Student: This site asks a binder to do two things at once. Greasy and aromatic helix residues want nonpolar partners, while charged groups close by punish a badly placed charge. The target is a restriction endonuclease type IV Mrr domain-containing protein from Candidatus Bathyarchaeota archaeon, and the binder is a nanobody. Numbers simply count along each chain as shown.
Target sequence: MISKEESPETPRELEEDLRKIIADMLSIFRFQIEISKEIQGRSGIMHEVDIVAEKKDDHSPTRLLIKCKSLMEETFLRLDEVLCFWAQLFDASADRGVIVTTCKVSEPAIKFAEHHQILILTARRPTELRYKILESELFQPKMN
Starting nanobody: EVQLVESGGGLVQAGGSLRLSCVASGIDISDDVLAWYRQPPGNERDWVATIHDEETYDADSVKGRFTVSRDNAKNTLYLQMNSLEPEDTATYYCWDHDNKIWGQGTLVTVSS

Tutor: One caution: the structures here are computed, and every verdict on binding is inferred from them, with nothing measured. In the starting model, the binder's V33 (CDR1) and H52 (CDR2) lie near the target's I28 and F29. Its Y57 (CDR2) covers R130, Y131 and L134, and D98 (CDR3) forms a salt bridge with R30.

Student: Take the variant with Y57F in CDR2 and H97Y in CDR3. Are these substitutions favourable or unfavourable for binding?

Tutor: Neither; the prediction is neutral, so the parent sequence stays as it is. Y57 touches R130, Y131 and L134; F57 touches M25, R130 and L134. H97 rests on F29, and Y97 adds F139, including a hydrogen bond to its backbone. Both new residues are aromatic, which probably explains why so little changes.

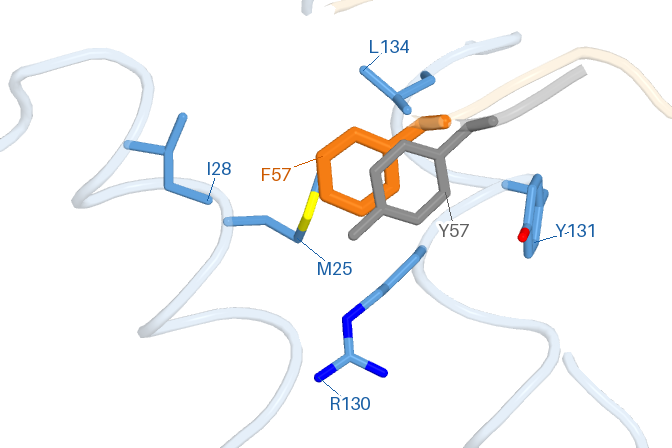
Close-up of Y57F, with the old side chain in gray, the new one in orange and target residues M25, I28, R130, Y131 and L134 in blue. These views use one predicted model apiece and draw its polar contacts as dashes; a bond that most other predictions lack is treated as absent in the text.

Student: Next, D32E in CDR1 with Y57R in CDR2. Is the pair expected to be affinity-enhancing or affinity-reducing?

Tutor: Expected to be strongly reducing, so neither is kept. D32 only grazes the target's R30, whereas Y57 has its three helix contacts. The variant's own pose is too uncertain to read. A likely problem is that R57 brings a positive charge towards R130, which is also positive.

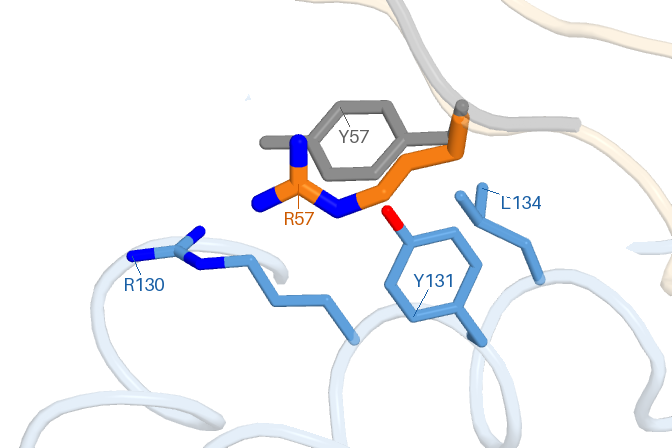
Close-up of Y57R, laid onto the earlier design's pose, with target residues R130, Y131 and L134.

Student: How does a variant with D31P in CDR1, Y57F in CDR2 and D98S in CDR3 stack up against the parent sequence?

Tutor: Behind it, by prediction, and the parent sequence stands. There, D31 makes a hydrogen bond to R30 through its own backbone, and D98 pairs its charge with the same arginine. The new contacts can't be read reliably. Serine has no charge to offer R30, which may contribute, but the three substitutions can't be separated.

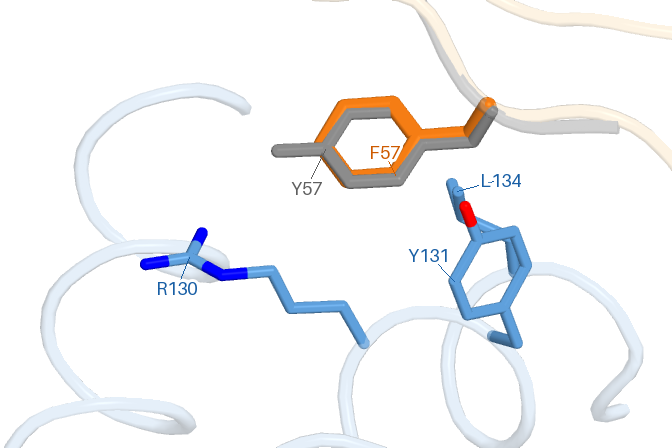
Close-up of Y57F, with target residues R130, Y131 and L134.

Student: Does combining V33I in CDR1 with D98G in CDR3 hurt the binder's binding?

Tutor: Yes, it is predicted to hurt binding, and neither substitution is carried forward. V33 sits against I28 and F29, and D98 holds its salt bridge with R30. The model doesn't place the replacements dependably. Isoleucine is still greasy, but glycine has no side chain to meet R30, so that loss is a plausible cause.

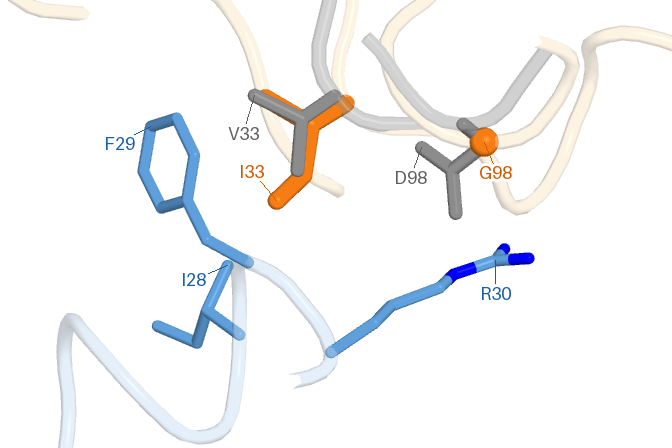
Close-up of V33I and D98G, with target residues I28, F29 and R30.

Student: The same two positions again, now V33P and D98Y. Is the binder improved?

Tutor: It appears so, by prediction, and P33 and Y98 both join the parent sequence. P33 keeps F29 but gives up I28. Y98 trades the salt bridge for contact with R30 and a side-chain hydrogen bond to the backbone of I28. Elsewhere, the binder's K100 now forms a salt bridge with the target's D57, and two like-charge approaches disappear: K100 to K55, and D60 to E135. Better-matched charges may be part of the gain, though the two substitutions aren't tested apart.

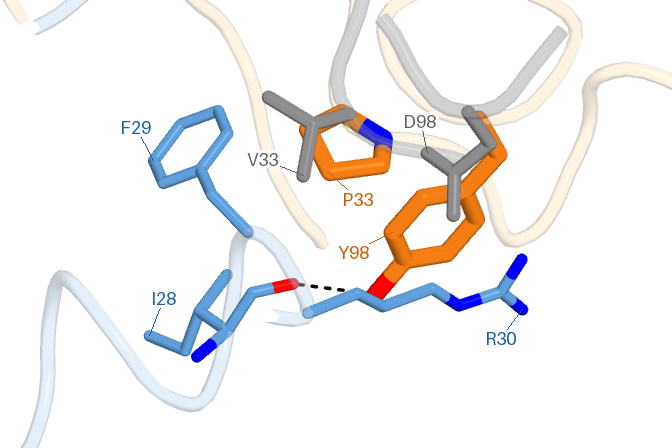
Close-up of V33P and D98Y, with target residues I28, F29 and R30.

Student: From that new parent sequence, consider P33A in CDR1 and T56I in CDR2. Favourable or unfavourable?

Tutor: Unfavourable, according to the prediction; P33 and T56 remain. A33 loses F29 and just brushes I28. T56 itself only grazes Y131, and I56 has no steady contact at all. W47, in the framework, does pick up Y131. Alanine's small side chain probably offers F29 too little surface.

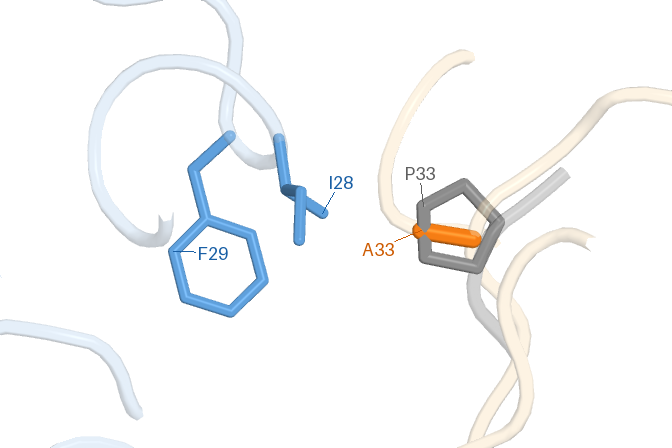
Close-up of P33A, with target residues I28 and F29.

Student: Now T50M in CDR2, with W95F and Y98K in CDR3. Would you expect enhanced or reduced affinity?

Tutor: Reduced, and by a large amount, so all three are dropped. In the parent sequence T50 touches L134, W95 lies on P141, and Y98 engages I28 and R30. No trustworthy pose shows what replaces those contacts. K98 would put a positive charge near R30, a likely source of repulsion, but the shares of the other two are unknown.

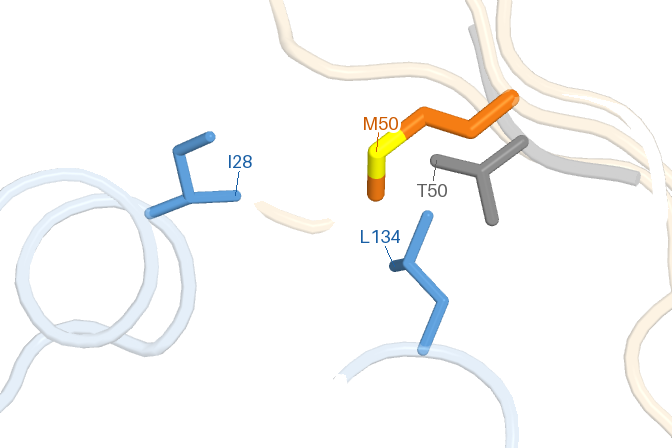
Close-up of T50M, with target residues I28 and L134.

Student: How does P33S in CDR1 plus Y57L in CDR2 compare with the parent sequence?

Tutor: Far behind it, by prediction, and it isn't adopted. P33 rests on F29, and Y57 covers R130, Y131 and L134. The replacement contacts are too uncertain to describe. Leucine is greasy but has no aromatic ring, and serine is polar beside a nonpolar F29; either could matter.

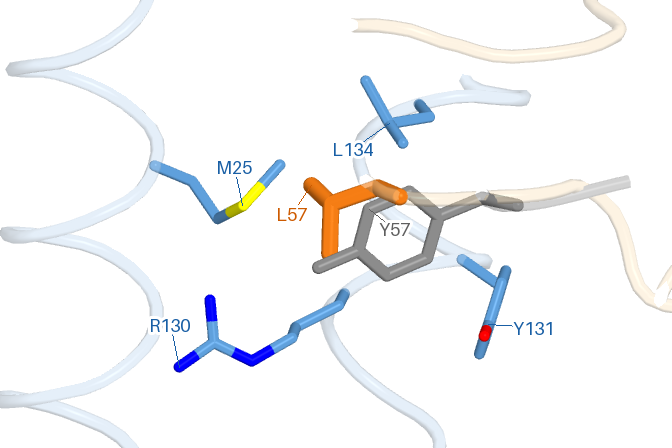
Close-up of Y57L, with target residues M25, R130, Y131 and L134.

Student: Does putting H52Y and Y57N in CDR2 together with Y98H in CDR3 hurt binding?

Tutor: Yes, the predicted loss is large, and the parent sequence is unchanged. Yet many contacts look good. Y52 keeps I28 and adds M25, F29 and a hydrogen bond to R130, while H98 keeps the bond to I28's backbone and gains one to R30. Even E55 finds a salt bridge with R130. The clear loss is at N57, a small polar residue that keeps only L134. That may weigh heavily, but the contacts don't fully explain the result.

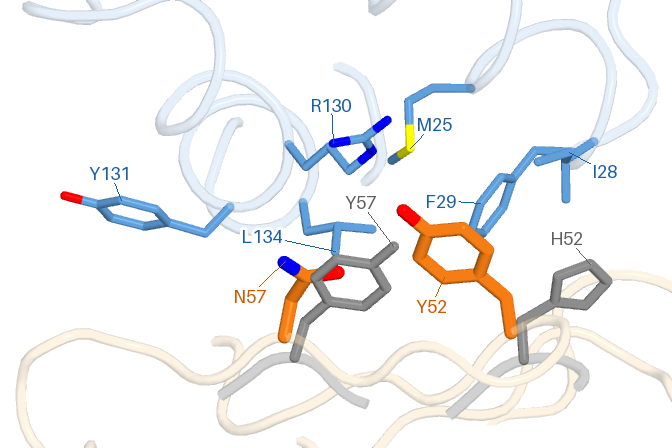
Close-up of H52Y and Y57N, with target residues M25, I28, F29, R130, Y131 and L134.

Student: What about two phenylalanines, H52F in CDR2 and H97F in CDR3? Is the binder improved?

Tutor: It appears so, by prediction, and both are carried forward. H52 touches only I28, while F52 reaches M25, I28 and F29. H97 touches F29, and F97 adds F139. Nonpolar aromatic rings suit these greasy neighbours, which is the likely reason, though the pair can't be split.

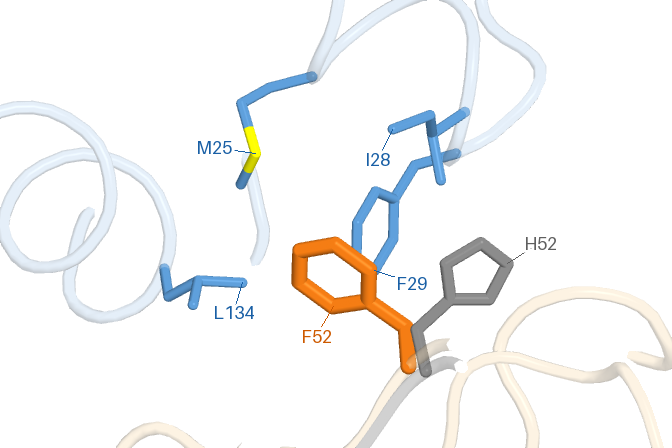
Close-up of H52F, with target residues M25, I28, F29 and L134.

Student: With F52 and F97 in the parent sequence, try P33F in CDR1 and F52L in CDR2. Favourable or unfavourable?

Tutor: Strongly unfavourable, in the prediction, so P33 and F52 stay. F33 actually gains I28 while keeping F29, but L52 loses F29. In the framework, Y37 swaps its hydrogen bond to F139's backbone for one to Q140, and R45's backbone loses its bond to Q140. Losing the ring at position 52 may cost something, but these contacts don't account for so large a drop.

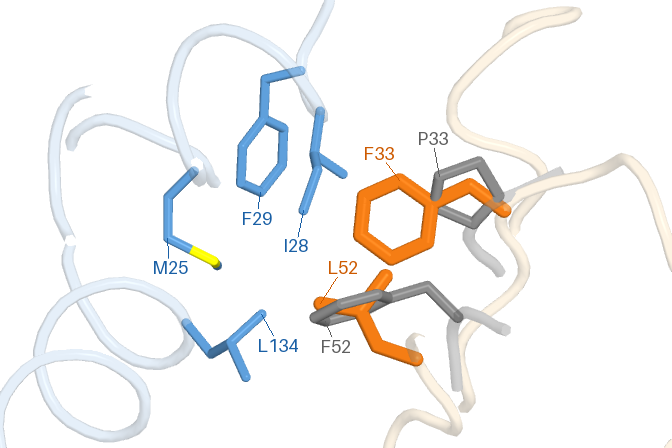
Close-up of F52L and P33F, with target residues M25, I28, F29 and L134.

Student: Is Y57I in CDR2 with W95F in CDR3 expected to enhance or reduce affinity?

Tutor: To reduce it, severely; neither is kept. Y57 still covers R130, Y131 and L134 in the parent sequence, and W95 lies on P141. The variant's pose can't be trusted for new contacts. Isoleucine, like leucine, is nonpolar without a ring, which may be the weakness at 57, but W95F isn't ruled out.

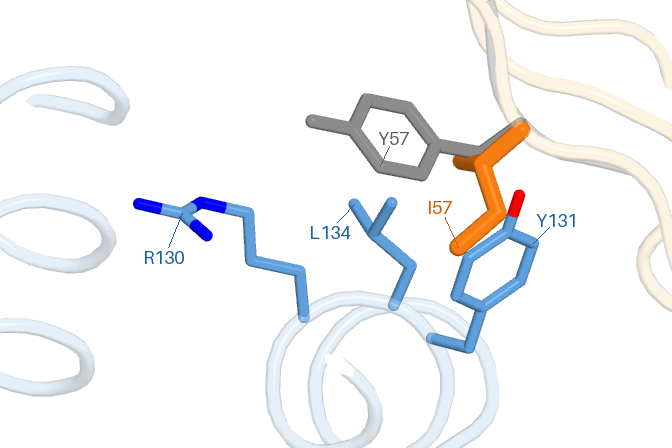
Close-up of Y57I, laid onto the earlier design's pose, with target residues R130, Y131 and L134.

Student: How does Y57F in CDR2 with Y98D in CDR3 stack up?

Tutor: Far behind the parent sequence, by prediction, so Y57 and Y98 remain. F57 keeps all three helix contacts. D98 merely grazes R30, without the salt bridge seen at the start, and the hydrogen bond to I28's backbone is gone. D60 also comes near E135 again, negative beside negative. The visible damage lies away from 57, which makes Y98D the likelier culprit, though not a proven one.

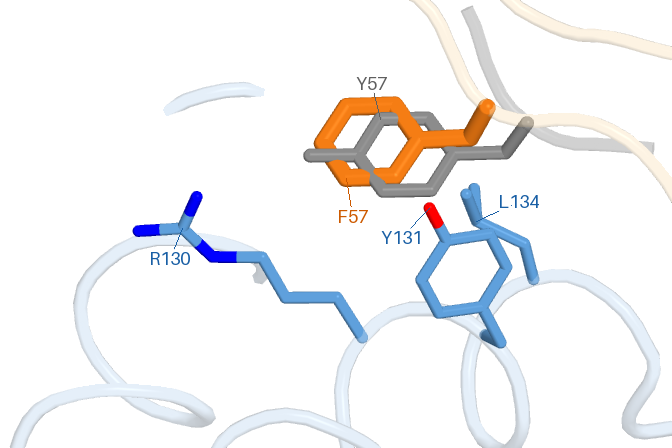
Close-up of Y57F, with target residues R130, Y131 and L134.

Student: Does Y57F with F97P, in CDR3, hurt binding?

Tutor: Yes, badly, in the prediction, and F97 stays. It sits against F29 and F139 in the parent sequence, and the variant offers no dependable view of what follows. Proline lacks the aromatic ring those phenylalanines meet, a plausible reason for the loss.

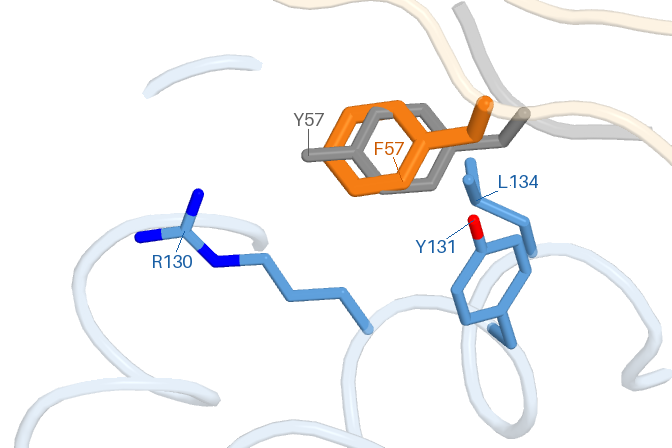
Close-up of Y57F, with target residues R130, Y131 and L134.

Student: And D32S in CDR1, F52H in CDR2 and W95T in CDR3, which returns position 52 to histidine?

Tutor: The binder appears improved, by prediction, and all three enter the parent sequence. H52 keeps I28 but loses M25 and F29. T95 only brushes P141, and position 32 has no steady contact before or after. Meanwhile F97 adds P141, and W47 adds Y131. Y37 moves from P141 to Q140 and loses its bond to F139's backbone, while R45's backbone loses its bond to Q140. F97 may compensate for W95 at P141, but the contacts don't clearly explain the gain.

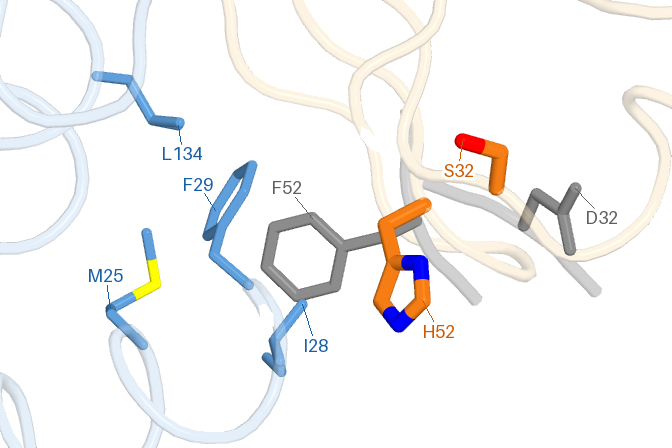
Close-up of F52H and D32S, with target residues M25, I28, F29 and L134.

Student: So which design finishes on top?

Tutor: That last variant. It differs from the start by D32S, V33P, W95T, H97F and D98Y, and is predicted to bind far better than the start.
Final nanobody: EVQLVESGGGLVQAGGSLRLSCVASGIDISDSPLAWYRQPPGNERDWVATIHDEETYDADSVKGRFTVSRDNAKNTLYLQMNSLEPEDTATYYCTDFYNKIWGQGTLVTVSS

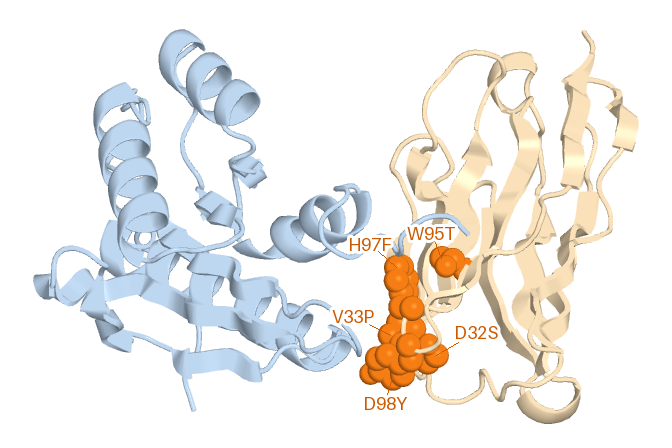
The whole final complex, with the target in pale blue, the binder in pale orange, and side chains that differ from the start as orange spheres.

Student: What does this target want from a binder, then?

Tutor: The predictions favor an aromatic residue at 57 against R130, Y131 and L134. Tyrosine is the safe choice and phenylalanine looks tolerable, while arginine, asparagine, leucine and isoleucine all appear in losing variants. At 97 they favor phenylalanine, against F29, F139 and P141, and not proline. At 98 they favor tyrosine, which meets R30 and I28's backbone; lysine, histidine and a return to aspartate all coincide with large losses.

At 33, proline against F29 does best, and alanine, serine and phenylalanine all accompany setbacks. Position 52 accepts histidine or phenylalanine near I28, depending on its companions. Tryptophan at 95 seems dispensable, since threonine appears in the best design, even though both variants with phenylalanine there fare badly.

W47, W102, R45 and K100 also touch the target in the final model, K100 through its salt bridge with D57, but they are never varied, so their importance is untested. Above all, avoid adding positive charge near R30 or R130. Most substitutions arrive in company, so treat these as leanings, not rules.